The target is a DUF5043 domain-containing protein from an uncultured Alistipes species, and the sequence may cover just one domain. Its site combines a long loop, rich in alanine, serine and charged residues, with neighbouring strands and shorter loops.

Target sequence: NRNVEPQPHTDMKRLVILCGLLLAVAGYGQTPDPVTNYYAKDGTVSATDGTVYCIDGADSPTITICNAENRYTAADASSSLYYKDGRRLETLEEYGRVDGAVADQEAFTRIFRDMFTDEQIVALRNLRLPLAVGCAVNPEDGVQLEVSFVIGNYPELTSLSPDFYRTLEKRLKEEVRWNVNDFAKQLKYMFGLTVLNFRKLPLTSELHQIKPGLGRNDRNLNQGEDVGSFH

Starting nanobody (VHH): QVQLQESGGGLVQAGGSLRLSCAASGRTISKYAVGWYRQAPGKERELVATIRRFGITRYADSVRGRFTIARDNAKNTVYLQMNSLNPEDTAVYYCNAVRFDIATFISEEYWGQGTQVTVSS

Folding the sequences together gives this model.
Amino acid sequence: NRNVEPQPHTDMKRLVILCGLLLAVAGYGQTPDPVTNYYAKDGTVSATDGTVYCIDGADSPTITICNAENRYTAADASSSLYYKDGRRLETLEEYGRVDGAVADQEAFTRIFRDMFTDEQIVALRNLRLPLAVGCAVNPEDGVQLEVSFVIGNYPELTSLSPDFYRTLEKRLKEEVRWNVNDFAKQLKYMFGLTVLNFRKLPLTSELHQIKPGLGRNDRNLNQGEDVGSFH
Amino acid sequence: QVQLQESGGGLVQAGGSLRLSCAASGRTISKYAVGWYRQAPGKERELVATIRRFGITRYADSVRGRFTIARDNAKNTVYLQMNSLNPEDTAVYYCNAVRFDIATFISEEYWGQGTQVTVSS
Repeated sequence: NRNVEPQPHTDMKRLVILCGLLLAVAGYGQTPDPVTNYYAKDGTVSATDGTVYCIDGADSPTITICNAENRYTAADASSSLYYKDGRRLETLEEYGRVDGAVADQEAFTRIFRDMFTDEQIVALRNLRLPLAVGCAVNPEDGVQLEVSFVIGNYPELTSLSPDFYRTLEKRLKEEVRWNVNDFAKQLKYMFGLTVLNFRKLPLTSELHQIKPGLGRNDRNLNQGEDVGSFH
Repeated sequence: QVQLQESGGGLVQAGGSLRLSCAASGRTISKYAVGWYRQAPGKERELVATIRRFGITRYADSVRGRFTIARDNAKNTVYLQMNSLNPEDTAVYYCNAVRFDIATFISEEYWGQGTQVTVSS
């Protein structure tokens, strides 16, 4: 298997080309209908239940949407990991020993299939790196303590309200568990990153044709990068 | 690279006030969380206050109501206003700036060299 590294700045040419193609199509004498961008500038936005999200990277190819209460996965938080006794992990070797994966991939993919319509999923399949989920995981029980979103700066994702991401956050924290290795269980918490490959996410209309085990999209970033959707 | 320089420490009588400054150079710290930590002799370093982007602040219980953290992005500086000081606030105070990119797991963490605060009874 080949691993594909995340490259936050490497797709400026492709972003420009995609924006140029969109403008070229729209530019033949028409302006496309206005589309709300809830994340048009850095700052905060609120869901209707009062949850506040910090928005970072609004004029960049990717935007981070992060619950303001998140301590470990916020863009401006400390990224250090600690043993349960309080010592900090110091070396790349120590960080490389941390390993884990989502325990039930079908439960994970079901969340996303429920949250997006088939039409939305098809549209997202044509985009580069549209959505990733970063999390902090409690190694004792595999619970996601915090969830943050990294979205591509595309209308298909920026038009989704804070309530959409709030619902997604709640489901991910409630329904997803991680299996972690013995080393990770020595830590207070660990990080996970899942990059969504919408080409492998089955549509609701396709469910009658799907065999078990299809469509896994997992990535363990605590050992560096392994992005299944890009290999 | 970010370099942090603390200033404003010194000797003060109980009940007095001091204002610490954490001046950053090399890069703007407007996108960083900035914190003040303190370490008294024989004790572990402890969080005093942090200020995140967009004005989100957090304080240790021992200083809540007495200390205020503030950010001046135009001066690339973070301040800690310390009021109603008592001898238990005596420590070396360190400034810290952090940023974490969850998409790449790249982190940046910078520390200043510290400034002594001594509160006499």

Residues are numbered sequentially along each chain, not by an antibody scheme. All structures and outcomes here are computed rather than measured, so real binding may differ. Each trial mutates the parent sequence, meaning the best design so far.

## Trial 1: S107L

Problem: Ser107 lies in the binder's CDR3, and its contacts are unknown because the starting design has no reliable pose. Suppose S107L is introduced. What happens to binding?

Solution: It is predicted to weaken, so the parent sequence stays. The pose remains uncertain, leaving no contacts to explain the loss.

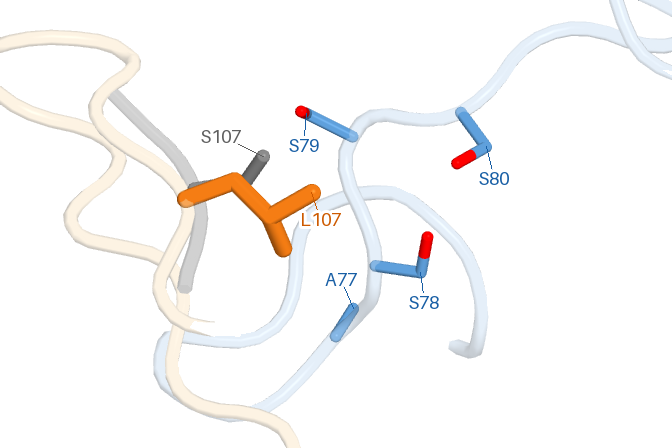
S107L near target Ala77 to Ser80, with the old side chain gray, the new one orange and target residues blue. Here and below, any dashes link polar atoms that lie close in one sampled model; the text counts only contacts that most of the models share.

## Trial 2: F100W and I102Y

Problem: Binder Phe100 and Ile102, both in CDR3, have no established partners. Should a variant with the larger aromatics of F100W and I102Y be prioritized?

Solution: No, predicted binding falls and the pair is dropped. The binder still cannot be placed reliably, and neither mutation can be blamed alone.

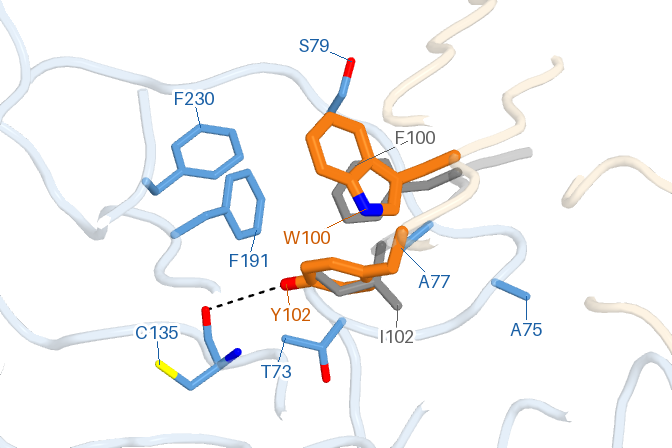
F100W and I102Y with target residues including Thr73, Ala75, Ala77 and Phe191.

## Trial 3: I106V

Problem: The contacts of Ile106, in the binder's CDR3, are also unknown. Does shortening it with I106V impair binding?

Solution: No, predicted binding is about the same. The pose stays unresolved and the parent sequence is retained.

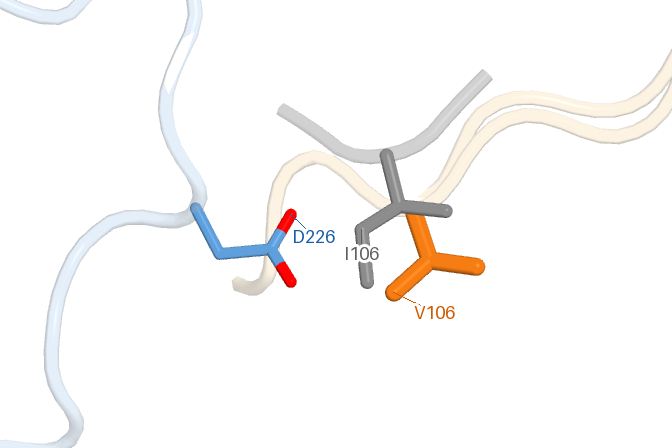
I106V with target Asp226.

## Trial 4: F54R

Problem: F54R puts a positive charge in place of a CDR2 aromatic ring whose partners are undetermined. How does the variant compare with the parent sequence?

Solution: It falls short in predicted affinity and is set aside. Without a trustworthy pose, the cause is unclear.

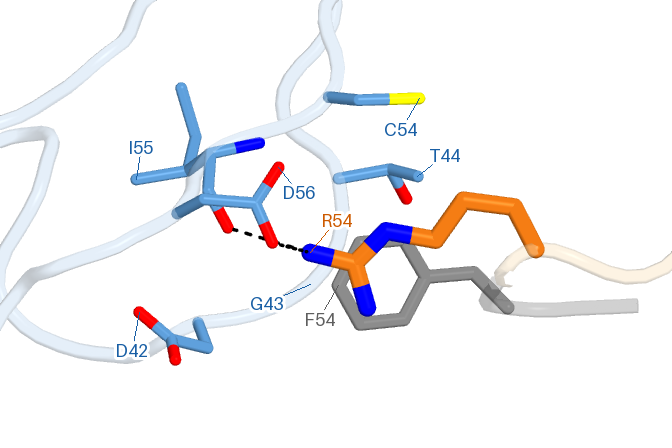
F54R near target Asp42, Gly43, Cys54 and Asp56.

## Trial 5: F100N

Problem: Binder Phe100 still has no defined contacts. With the smaller, polar side chain of F100N, would the binder hold the target more firmly?

Solution: Yes, far more firmly in the prediction, and this becomes the parent sequence. A reliable pose emerges. Asn100 hydrogen-bonds to the backbone of target Ala74 and Ala77, forms a main-chain hydrogen bond with Ala75, and rests against Ala75 and Ala77. Removing the bulky ring probably lets CDR3 approach this loop, whose small side chains leave its backbone accessible.

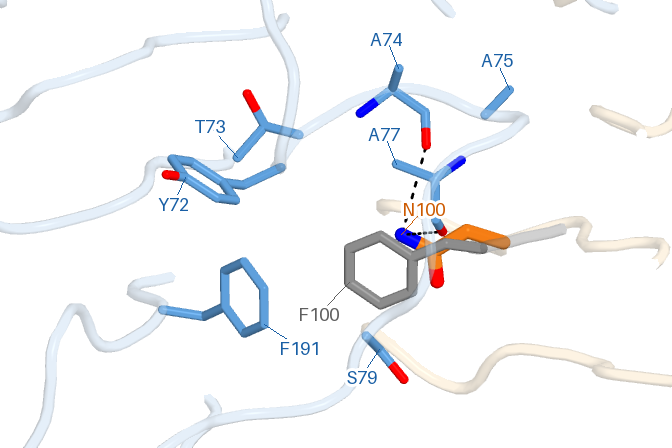
F100N beside target Ala74, Ala75 and Ala77.

## Trial 6: R58N and S107A

Problem: Binder Arg58, in CDR2, sits near the like charge of target Arg71. Binder Ser107 lies against target Ser79 and forms several hydrogen bonds with it. What do R58N and S107A together do to affinity?

Solution: They lower predicted affinity sharply and are discarded. Asn58 has no stable contact, while Ala107 touches Ser79 without hydrogen bonding. Binder Asn100 also loses its bond to target Ala74. The missing hydrogen bonds plausibly outweigh any relief of charge repulsion, though the two mutations are not separated here.

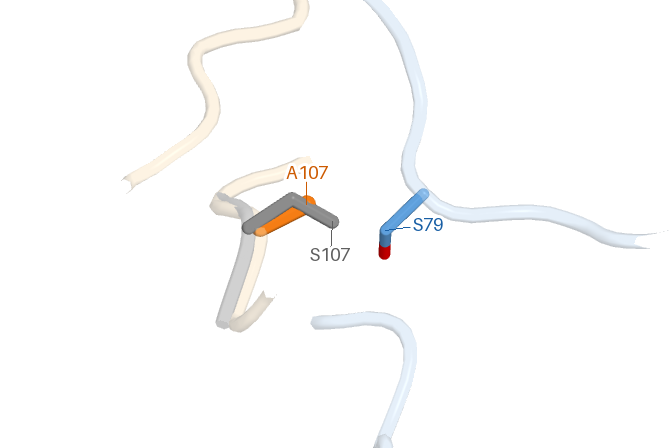
S107A beside target Ser79, with the old binder laid onto the new pose.

## Trial 7: I106V

Problem: In the current pose, binder Ile106 only grazes target Ser79. Suppose I106V is introduced now. What happens to binding?

Solution: Little change is predicted, and Ile106 stays. Valine makes the same glancing contact, suggesting that the extra carbon contributes little.

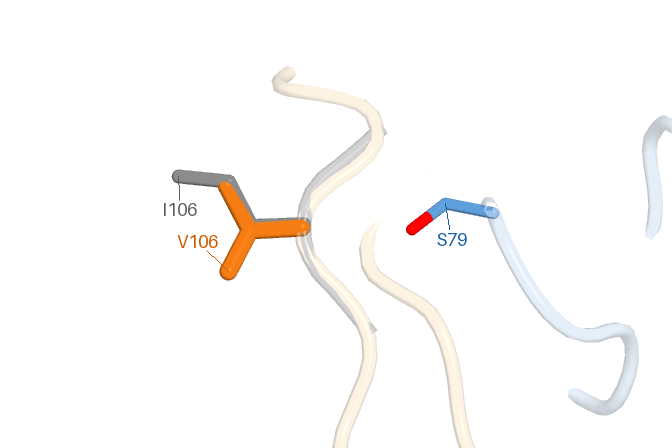
I106V beside target Ser79.

## Trial 8: S107L

Problem: Binder Ser107 hydrogen-bonds to target Ser79 through both side chain and backbone. Should S107L be prioritized in this parent sequence?

Solution: No, predicted binding falls steeply, so serine stays. Leu107 touches Ser79 but makes none of those bonds. The pose shifts, and binder Asn100 and Ile102 lose contacts with target Ala74. Like alanine, leucine lacks the hydroxyl that appears to secure this part of CDR3.

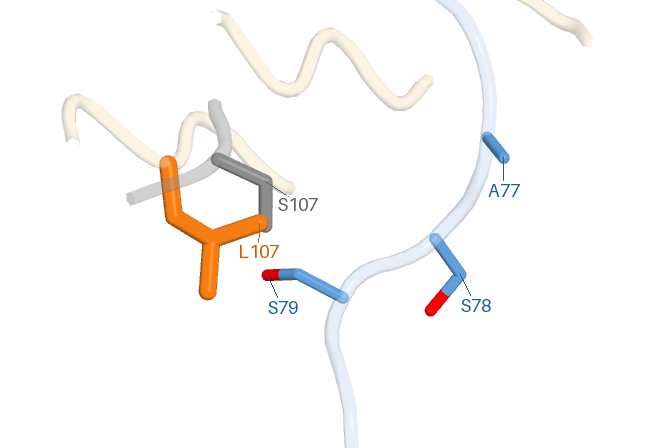
S107L beside target Ala77, Ser78 and Ser79.

## Trial 9: A33G

Problem: Ala33, in the binder's CDR1, presses against target Asp76. Does removing its methyl group with A33G impair binding?

Solution: No, predicted binding improves, and the mutation is carried forward. Gly33 makes only light contact with Asp76, but binder Arg53 now packs against that aspartate. Binder Arg58 gains a salt bridge and a hydrogen bond with target Glu69, while Ser107 loses one bond to target Ser79. The extra room may let CDR2 settle closer.

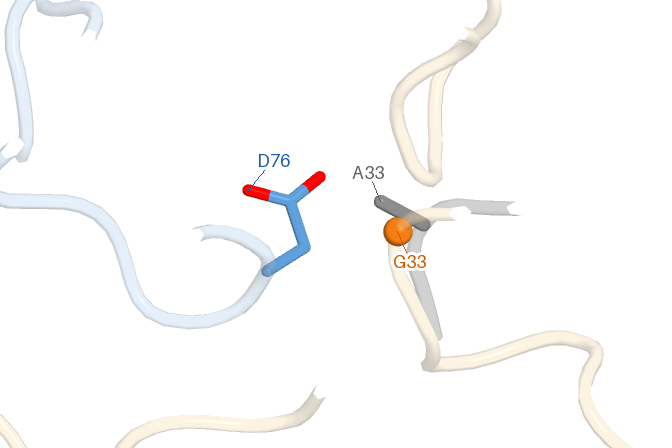
A33G beside target Asp76.

## Trial 10: R53Y

Problem: Binder Arg53, in CDR2, forms salt bridges with target Asp42 and Asp56, and its backbone hydrogen-bonds to Asp76. How does R53Y compare with the parent sequence?

Solution: Its predicted affinity is lower, so arginine stays. Tyr53 keeps the Asp76 contacts and bonds to the backbone of target Ile55, but both salt bridges disappear. Binder Lys31 pairs with Asp42 instead, apparently too little compensation on this acidic patch.

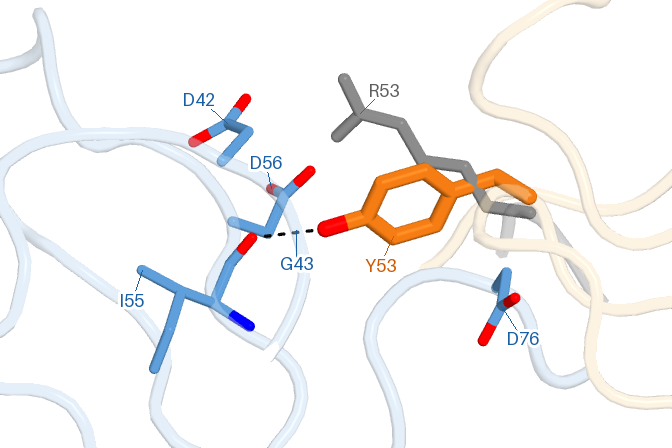
R53Y among target Asp42, Ile55, Asp56 and Asp76.

## Trial 11: E109L

Problem: Glu109, in the binder's CDR3, forms a salt bridge with target Arg88. With E109L, would the binder hold on more firmly?

Solution: No, it is expected to hold about as firmly, and the parent sequence stays. Leu109 finds no lasting partner, and the bridge from binder Arg58 to target Glu69 also goes. These ion pairs may be worth little, as often happens when water competes for the charges.

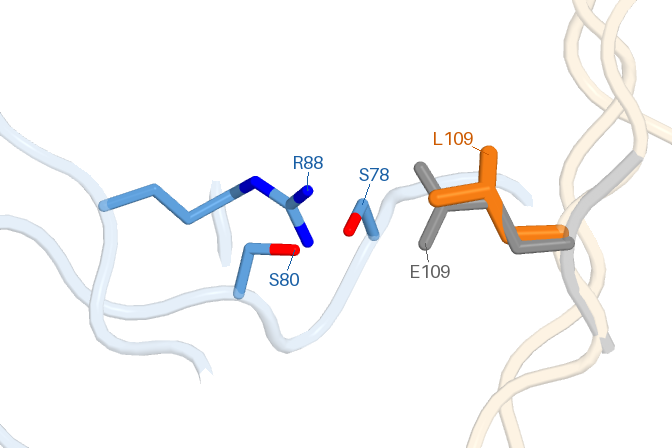
E109L near target Ser78, Ser80 and Arg88.

## Trial 12: R52K and R99S

Problem: Binder Arg52, in CDR2, forms a salt bridge with target Asp76 and hydrogen-bonds to the backbone of Asn70. Binder Arg99, in CDR3, pairs with target Asp56. What do R52K and R99S do to affinity?

Solution: They lower it in the model and are not kept. Lys52 retains the Asp76 bridge and touches target Cys54 and Ala68, but loses the Asn70 bond. Ser99 gives up its bridge and just brushes target Ala75. Either loss could be responsible.

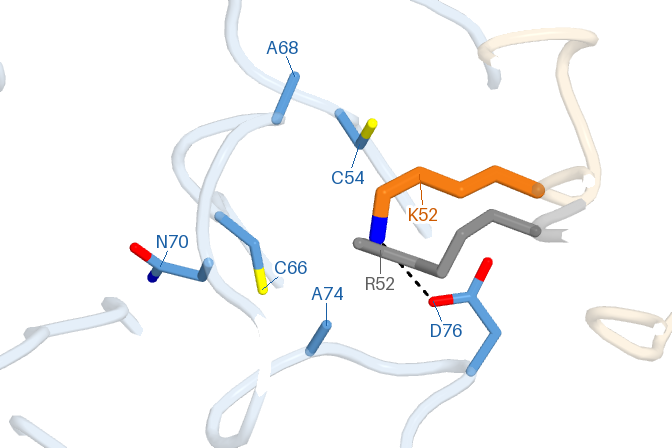
R52K among target Cys54, Ala68, Asn70 and Asp76.

## Trial 13: R52E

Problem: Binder Arg52 links target Asp76 and the Asn70 backbone. Suppose R52E reverses its charge. What happens to binding?

Solution: It is predicted to weaken greatly, so Arg52 stays. The variant has no reliable pose. Glutamate would probably repel Asp76, and its charged side chain cannot donate a hydrogen bond to the target backbone.

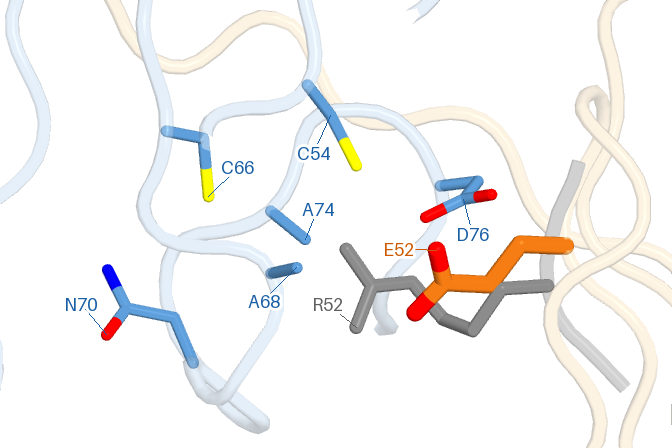
R52E near target Ala68, Asn70 and Asp76.

## Trial 14: V98A and N100M

Problem: In the binder's CDR3, Val98 rests on target Ala77 and Ser78. Binder Asn100 hydrogen-bonds to the backbone of target Ala74 and Ala75. Should V98A with N100M be prioritized?

Solution: Yes, predicted binding rises, and this becomes the parent sequence. Ala98 keeps the same partners. Met100 loses the Ala74 bond, but forms main-chain hydrogen bonds with target Ala75 and Ala77 and lies against Ser79. Binder Gly33 gains a main-chain bond with target Asp76. The backbones seem to fit together better, though neither mutation can take the credit alone. Position 100 apparently does not need a polar side chain.

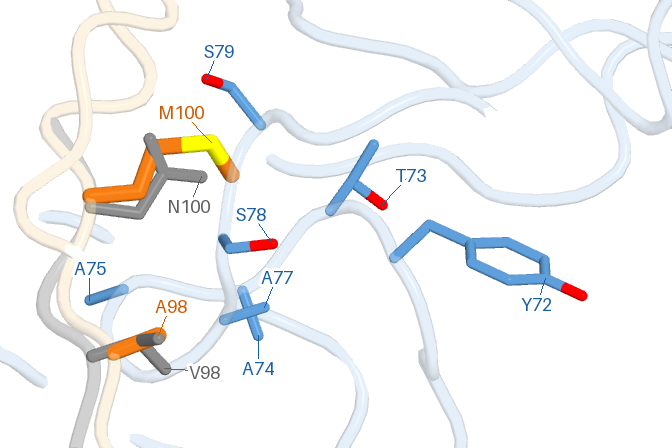
V98A and N100M along target Tyr72 to Ser79.

## Trial 15: G33Y

Problem: Binder Gly33 shares a main-chain hydrogen bond with target Asp76. Does G33Y impair binding?

Solution: Yes, predicted binding is severely impaired, and glycine stays. Tyr33 packs against target Asp76 and Ala77, but the hydrogen bond is gone. Binder Ala98, Phe105 and Ser107 also lose contacts along that loop. The ring probably props the surfaces apart, consistent with even alanine faring worse than glycine.

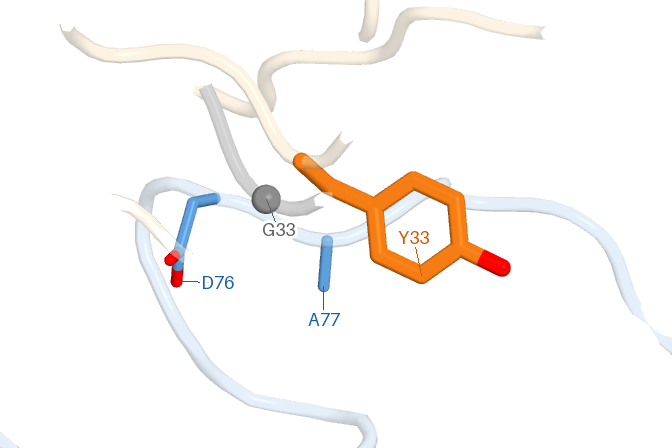
G33Y beside target Asp76 and Ala77.

## What the target wants

The best design comes from trial 14 and differs from the start by A33G, V98A and F100M. It has a confidently modelled interface and far better predicted binding.

Final sequence: QVQLQESGGGLVQAGGSLRLSCAASGRTISKYGVGWYRQAPGKERELVATIRRFGITRYADSVRGRFTIARDNAKNTVYLQMNSLNPEDTAVYYCNAARMDIATFISEEYWGQGTQVTVSS

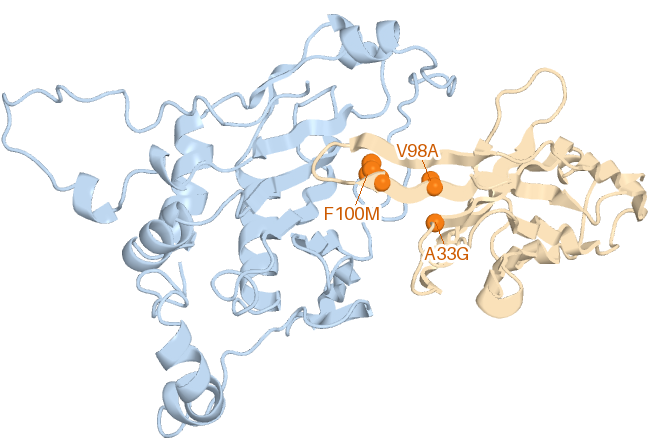
The final complex, with the target pale blue, the binder pale orange and side chains that differ from the start as orange spheres.

The predictions favor a close fit to the target loop from Ala74 to Ser79. On the binder, that means glycine at 33, a side chain without an aromatic ring at 100, and serine at 107 to hydrogen-bond with target Ser79. Methionine at 100 does best in combination with alanine at 98.

They also favor positive charge facing the target's aspartates, with binder Arg52 at Asp76 and Arg53 at Asp42 and Asp56. Nonpolar packing completes the modelled interface: binder Phe54 meets target Gly43 and Cys54, Ile102 and Ala103 meet Val150, and Phe105 meets Phe191 and Leu193. These packing contacts are largely untested by the trials.

Binder position 106 tolerates valine, and 109 tolerates leucine. The predictions argue against bulk at 33, negative charge at 52, and losing either the positive charge at 53 or the hydroxyl at 107.